# Mutating a minibinder against ribosomal protein bS6

The target was small ribosomal subunit protein bS6 from an unclassified Spirochaetota bacterium.

Target sequence: MRAYEAVLIFRPEGDLLAGGREFVKTLFSGGGCKVLKEEDMGDRLLAYAVKKSKRGFYVFYELEAEPESIHAMDKALKLRNEILKYLFIRKEE

Starting minibinder: MKFKITIEPADDGDMYEVDIEALDDKGEIYGAMYFETPESELPKIDFDKLDLSSFKAALKAAKEALEEELQ

Predicted complex (target, then binder):
Amino acid sequence: MRAYEAVLIFRPEGDLLAGGREFVKTLFSGGGCKVLKEEDMGDRLLAYAVKKSKRGFYVFYELEAEPESIHAMDKALKLRNEILKYLFIRKEE
Amino acid sequence: MKFKITIEPADDGDMYEVDIEALDDKGEIYGAMYFETPESELPKIDFDKLDLSSFKAALKAAKEALEEELQ
Repeated sequence: MRAYEAVLIFRPEGDLLAGGREFVKTLFSGGGCKVLKEEDMGDRLLAYAVKKSKRGFYVFYELEAEPESIHAMDKALKLRNEILKYLFIRKEE
Repeated sequence: MKFKITIEPADDGDMYEVDIEALDDKGEIYGAMYFETPESELPKIDFDKLDLSSFKAALKAAKEALEEELQ
């Protein structure tokens, strides 16, 4: 188990946002991740359009996860239309 | 630290999908980053200078510069 910080950026349109958040919730749970913190950072303008969306909904997470789970989540997340961008980084302790 | 970089054409015009995994000396995932970027931005990525501080800077920017994401 390693501590990670993450920012995930969802498409902000109602059904896509709800679907994306549900997918991520299921993905983290199924990957054995422990969500220590989840903070909505809000709808924000992007520097340029991604998947024809000029805005994204940002959510910050603190997680405990196995490194192998991070790799698996990366492979799953990049296939989802609901997710515009994401970043995971291991916390230094 | 090792970086694994995958760049593929995206479905939306002249955009590319960039996936970057950072691995520590034991081969464990230190970080992962995924984003789409315009073709014009691809030559600006300096793969020889990727390092841990680049990942930390990206996280910091995502958390802080969002209130005034101008530069």

Every structure and binding effect here was predicted by computer, not measured.

## Leu66Ile

Against the starting design, Leu66Ile was predicted to leave binding about the same. This binder loop residue still lay against the target's Met41 and now also reached Arg44, without apparent benefit. The starting design remained the current lead.

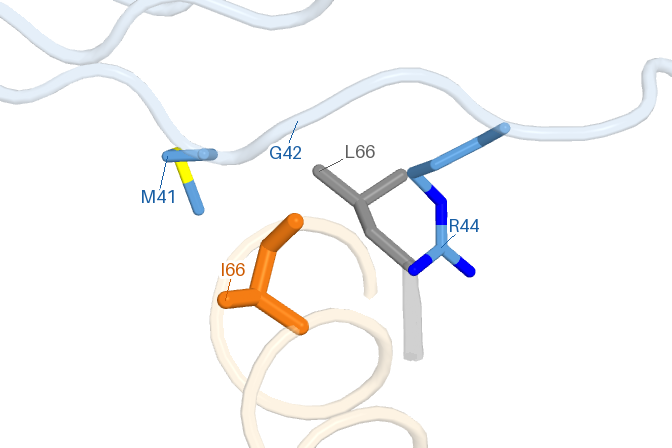
Leu66Ile near target Met41 and Arg44, with the old binder laid onto the new pose; old side chains are gray, new ones orange and target residues blue. Here and below, any dashes link polar atoms that lie close in one sampled model; the description keeps to bonds found in a majority of the models.

## Glu36Phe

In the modelled complex, Glu36Phe was affinity-neutral and was not kept. Both residues, in the binder's third strand, touched the target's Val50 and Lys51 and hydrogen-bonded to Tyr48 through the backbone, which needs no particular side chain.

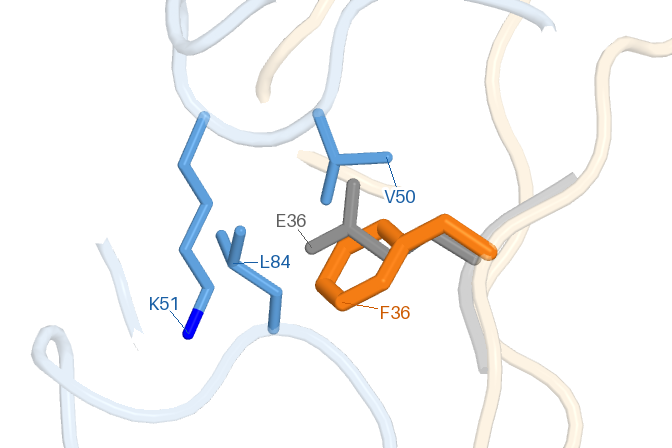
Glu36Phe with target Val50, Lys51 and Leu84.

## Ala65Gly

Ala65Gly seemed to enhance predicted affinity and became the current lead. Alanine had no steady target contact, and glycine only grazed the target's Arg44. Nearby, the backbone of binder Ala62 gained a hydrogen bond to Arg44, and Lys63 replaced Leu66 against the target's Met41. Glycine's flexibility may have let this loop settle differently.

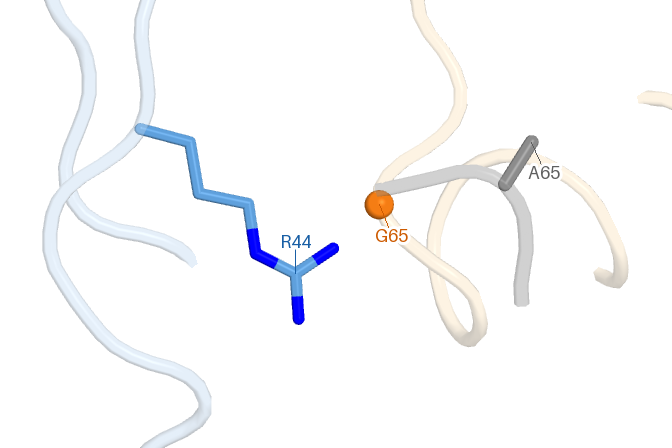
Ala65Gly beside target Arg44.

## Tyr34Ser

Tyr34Ser hurt predicted binding and was dropped. Serine preserved the third strand's backbone hydrogen bond and contact with the target's Tyr86, but no longer reached Lys78. An aromatic ring can lie along a lysine's hydrocarbon stem, and losing that cover probably explains the cost.

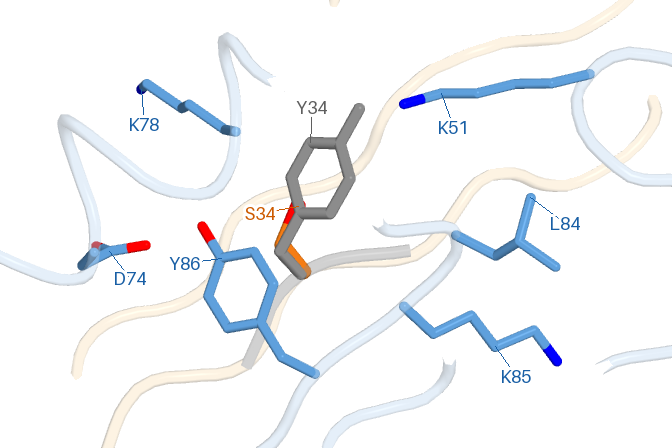
Tyr34Ser with target residues including Lys78 and Tyr86.

## Leu59Phe

Carrying Leu59Phe, the binder was predicted to bind far better than the current lead, and replaced it. From the binder's second helix, leucine had touched the target's Glu5, Leu87 and Ile89. Phenylalanine kept these and added Ala6, Val7 and Phe88, suggesting that its broad ring covered this largely hydrophobic sheet surface more fully.

Binder Ala62 also gained contact with the target's Leu87. The Arg44 bond and Met41 contact that had arrived with Gly65 disappeared.

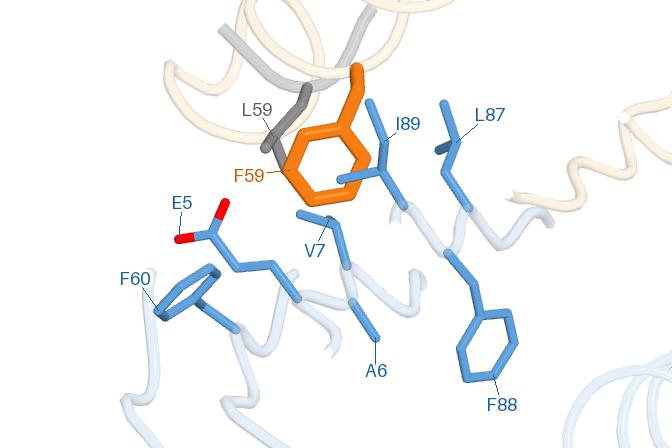
Leu59Phe among target residues including Val7, Leu87, Phe88 and Ile89.

## Asp24Ser, Ile29Leu, Met33Leu and Phe55Trp

For Asp24Ser, Ile29Leu, Met33Leu and Phe55Trp together, the computed verdict was strongly unfavorable, and the current lead stood. Ser24 lost a salt bridge to the target's Arg90, and Leu29 lost contact with Pro67. Leu33 still touched the target's Leu87, while Trp55 added contact with Leu87 and a hydrogen bond to the Phe88 backbone. The losses may have outweighed the gains, but no mutation can be singled out.

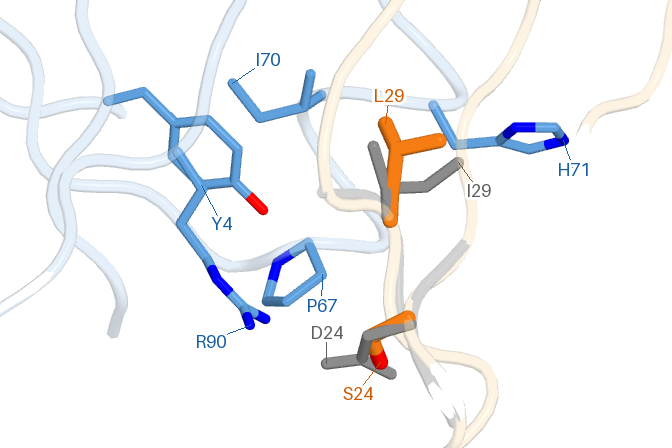
Ile29Leu and Asp24Ser with target Tyr4, Pro67, Ile70, His71 and Arg90.

## Ile29Thr, Tyr34Trp, Thr37Ile and Glu67Asp

Against the current lead, Ile29Thr, Tyr34Trp, Thr37Ile and Glu67Asp were predicted to make a better binder, and all were carried forward.

Trp34 retained the target's Lys78 and Tyr86 and spread onto Leu84 and Lys85, as might be expected of a larger ring. Asp67, in a binder loop, added a hydrogen bond to the target's Ala47 backbone and a salt bridge to Lys85, which binder Glu69 now paired with too. Ile37 traded a hydrogen bond to the target's Tyr48 for nonpolar contact, and Thr29 gave up His71. The credit belongs to the set as a whole.

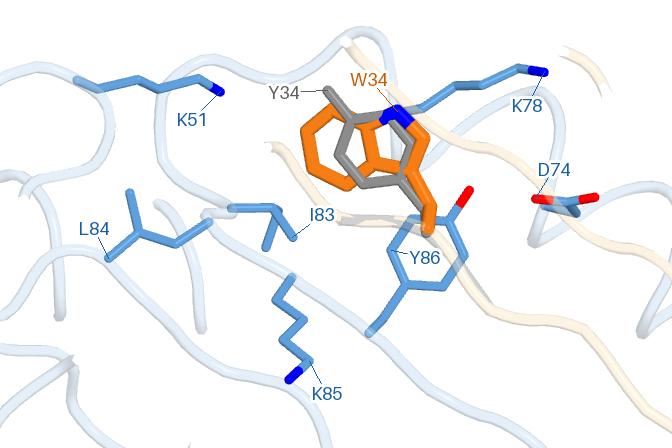
Tyr34Trp with target residues including Lys78, Leu84, Lys85 and Tyr86.

## Met33Ile

Met33Ile was affinity-neutral in the modelled complex and was set aside. Both hydrophobic side chains rested on the target's Leu87, so this strand position apparently did not require methionine.

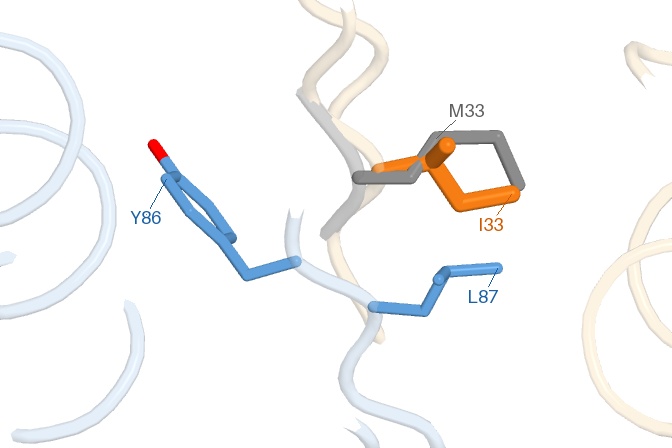
Met33Ile beside target Tyr86 and Leu87.

## Glu36Trp, Ala58Leu, Lys63Leu and Glu67's replacement Asp67Tyr

Glu36Trp, Ala58Leu, Lys63Leu and Asp67Tyr seemed to leave predicted affinity intact, and were not kept. Leu63 exchanged a salt bridge with the target's Glu5 and contact with Phe60 for contacts with Val7, Tyr58 and Leu87. Tyr67 abandoned the target's Leu46, Ala47 and Lys85 for Tyr48. Trp36 reached the target's Lys51, while Leu58 had no steady partner. Gains and losses may have cancelled.

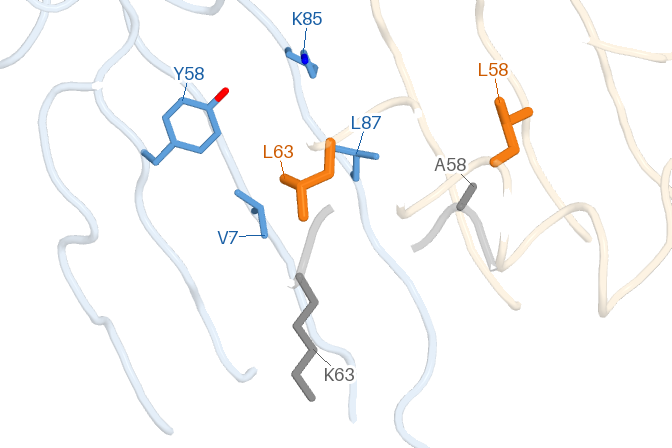
Lys63Leu and Ala58Leu with target Val7, Tyr58, Lys85 and Leu87, the old binder laid onto the new pose.

## Leu66Ile on the current lead

Leu66Ile again made no real difference to predicted binding and was left out. By now either side chain only brushed the target's Tyr58, leaving its shape little to influence.

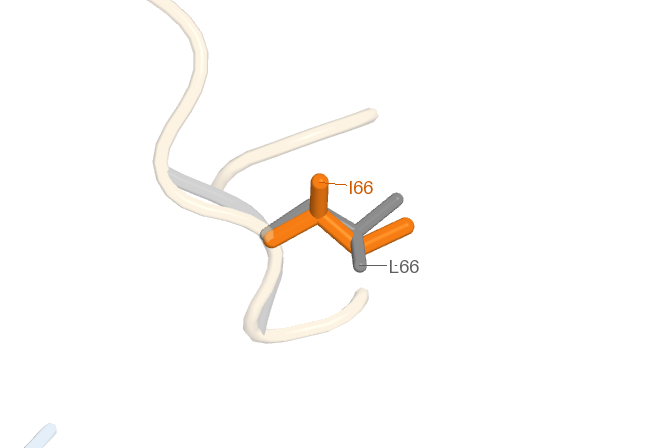
Leu66Ile, with no target residue close enough to draw.

## Asp12Glu, Asp19Ser, Phe59Tyr and Glu68Ala

Carrying Asp12Glu, Asp19Ser, Phe59Tyr and Glu68Ala, the binder was expected to bind much like the current lead, which stayed. Tyr59 preserved most of phenylalanine's contacts, losing the target's Phe88 but hydrogen-bonding to Glu5. Ser19 swapped a salt bridge with the target's Lys78 for a hydrogen bond and removed a negative charge near Asp74. Glu12 lost the bond to the target's Lys51 backbone, and position 68 remained peripheral.

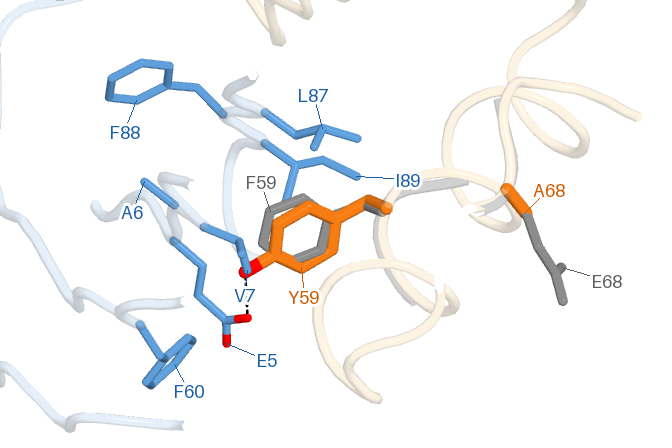
Phe59Tyr and Glu68Ala with target residues including Glu5, Val7, Leu87 and Ile89.

## Asp12Ile, Glu28Arg, Lys56Leu and Ala58Lys

For Asp12Ile, Glu28Arg, Lys56Leu and Ala58Lys, the predicted verdict was sharply unfavorable, and the set was discarded. Arg28 lost salt bridges to the target's Arg2 and Arg90 and put a positive charge beside Arg2. Leu56 gained contacts on the target's sheet but lost its salt bridge to Glu92. Neither Ile12 nor Lys58 had a steady target contact. Charge repulsion is a plausible contributor, though it was not isolated.

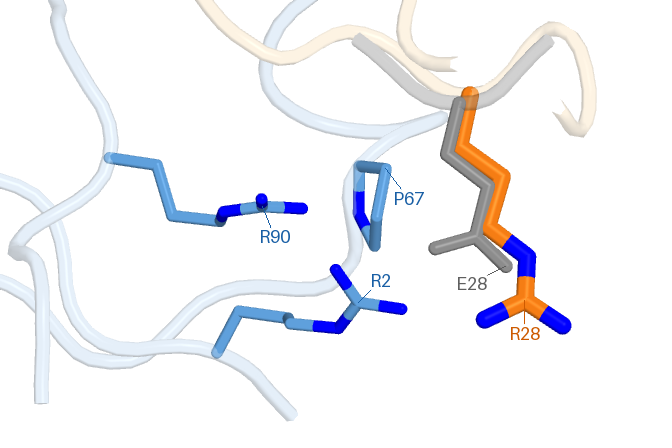
Glu28Arg with target Arg2, Pro67 and Arg90.

## Asp48Ser

Against the current lead, Asp48Ser was predicted to leave the binder essentially unchanged, and was not adopted. This binder loop position had no lasting target contact before or after.

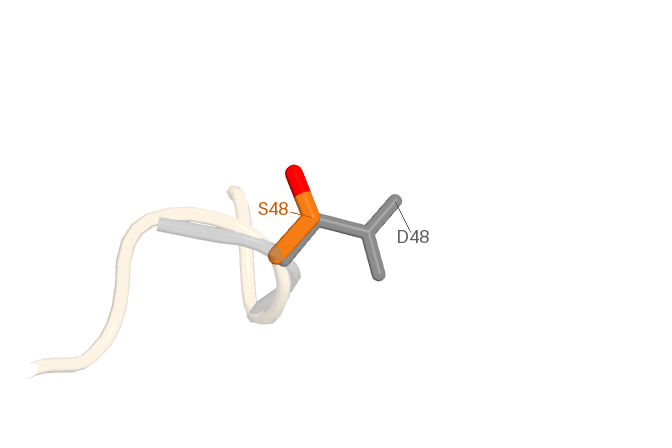
Asp48Ser, with no target residue near enough to show.

## Glu64Phe

In the modelled complex, Glu64Phe reduced affinity and was rejected. Glutamate, in the binder's second helix, had skimmed the target's Met41 and Arg44, and phenylalanine skimmed only Arg44. Such faint contacts do not explain the decline well, although the ring may have been left exposed to water.

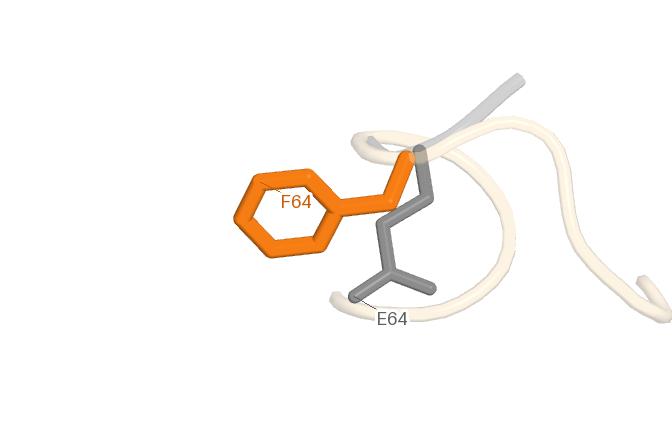
Glu64Phe, with no target residue within drawing range.

## Ala32Val

Ala32Val seemed to leave computed affinity where it was, so alanine stayed. Valine maintained the third strand's backbone bond to the target's Phe88 and contact with Asp74, and added side-chain contacts with Ile70, Tyr86 and Phe88. There was apparently room for it, but extra contacts brought no clear reward.

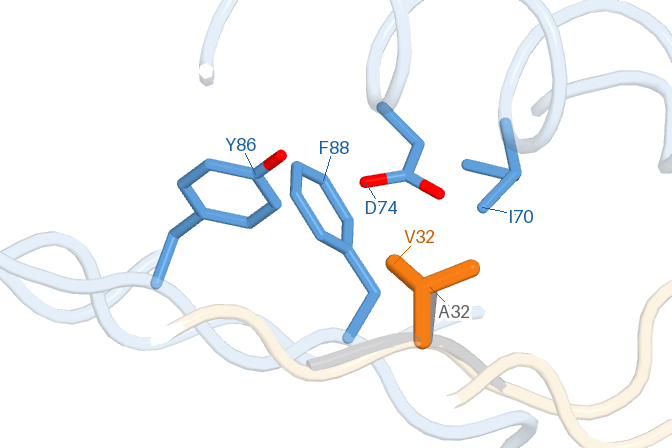
Ala32Val among target Ile70, Asp74, Tyr86 and Phe88.

## Thr29Tyr

Thr29Tyr did not appreciably change predicted binding and was not retained. This binder loop residue still touched the target's Pro67 and bonded to Tyr4 through its backbone. The ring exchanged contact with the target's Ile70 for Glu68 and His71, hydrogen-bonding to the latter, in what looks like an even trade.

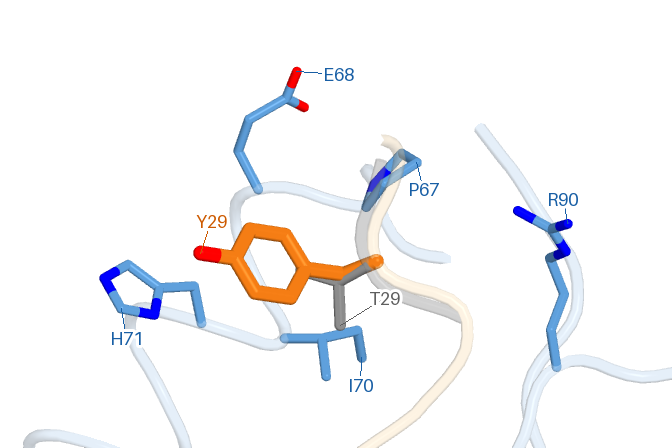
Thr29Tyr with target residues including Pro67, Glu68, Ile70 and His71.

## Glu28Asp

Carrying Glu28Asp, the binder was predicted to bind like the current lead, which remained. The shorter acid still touched the target's Pro67 but lost the salt bridges to Arg2 and Arg90. Those bridges thus appear dispensable, at least while the position stays negative.

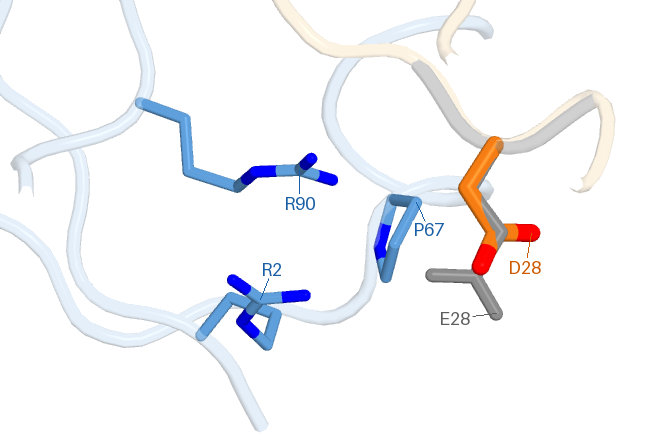
Glu28Asp with target Arg2, Pro67 and Arg90.

## Asp12Ser, Met33Pro, Ile37Tyr and Glu69Ala

For Asp12Ser, Met33Pro, Ile37Tyr and Glu69Ala, the modelled verdict was heavily unfavorable, and none was kept. Ala69 lost its links to the target's Tyr48 and Lys85, and Ser12 its bond to Lys51. Tyr37 and Pro33 still touched the target's Tyr48 and Leu87, respectively. Proline lacks a backbone NH and may have strained the binder's third strand, though its share of the damage is unknown.

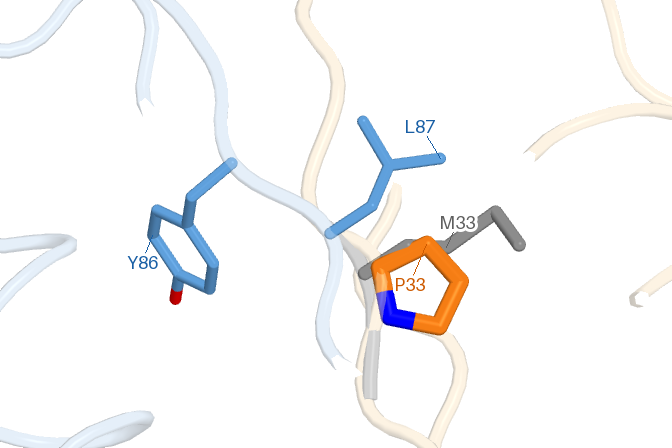
Met33Pro beside target Tyr86 and Leu87.

## Glu28Ile, Met33Ala, Trp34Ile and Leu66Tyr

Against the current lead, Glu28Ile, Met33Ala, Trp34Ile and Leu66Tyr were predicted to make a much poorer binder, and were dropped. Ile34 no longer reached the target's Leu84 or Lys85, and binder Glu36 lost its backbone bond to Tyr48. Ile28 removed the negative charge beside the target's Arg2 and Arg90. Ala33 still touched the target's Leu87, and Tyr66 remained marginal. Shrinking adjacent strand residues may have loosened the fit, but the effects cannot be separated.

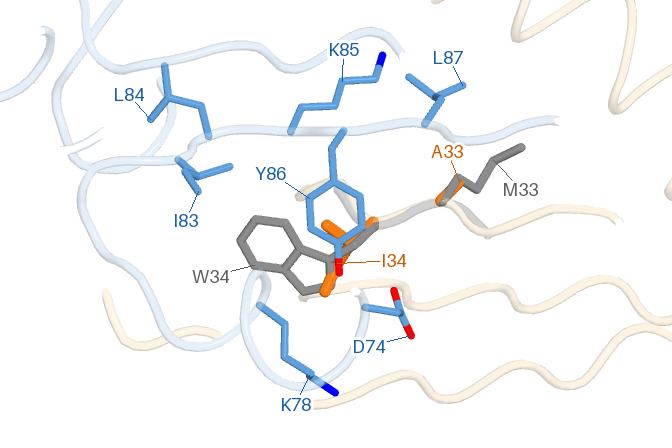
Trp34Ile and Met33Ala with target residues including Lys78, Leu84, Lys85, Tyr86 and Leu87.

## What bS6 wants from a binder

The best design combined Ile29Thr, Tyr34Trp, Thr37Ile, Leu59Phe, Ala65Gly and Glu67Asp. It was predicted to bind far better than the starting design, with a confidently modelled interface.

Final sequence: MKFKITIEPADDGDMYEVDIEALDDKGETYGAMWFEIPESELPKIDFDKLDLSSFKAAFKAAKEGLDEELQ

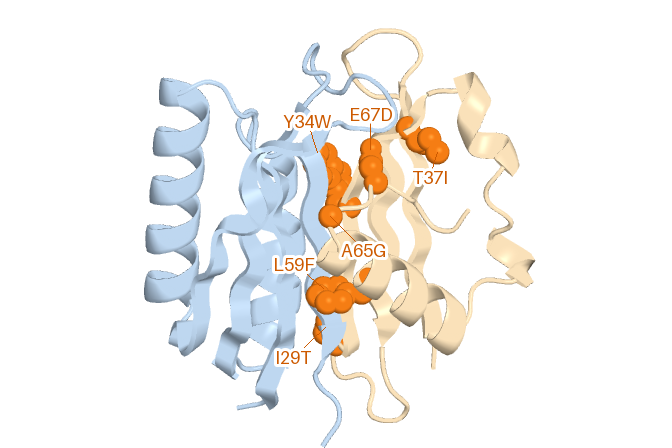
The final complex, with the target pale blue, the binder pale orange and side chains that differ from the start as orange spheres.

The predictions favor a binder strand paired along the target's edge, with binder positions 30, 32 and 34 making backbone bonds to Arg90, Phe88 and Tyr86. They also favor two aromatic anchors. Phenylalanine at binder position 59 covered the target's Val7, Leu87 and Ile89 and gave the largest gain from a single mutation, with tyrosine tolerated within a set. Position 34 suited a large ring against the target's Lys78 and Tyr86.

Around these anchors, the models favor glycine at binder position 65 and a sizeable hydrophobic residue at 33. More tentatively, they favor acidic residues facing the target's Arg2, Arg90 and Lys85, although individual salt bridges could be spared. Binder positions 29, 32, 36, 48 and 66 each accepted a substitution with little predicted effect.

The predictions argue against serine at binder position 34 and phenylalanine at 64. Proline in the pairing strand and a positive charge at 28 also look risky, though both appeared only alongside other mutations.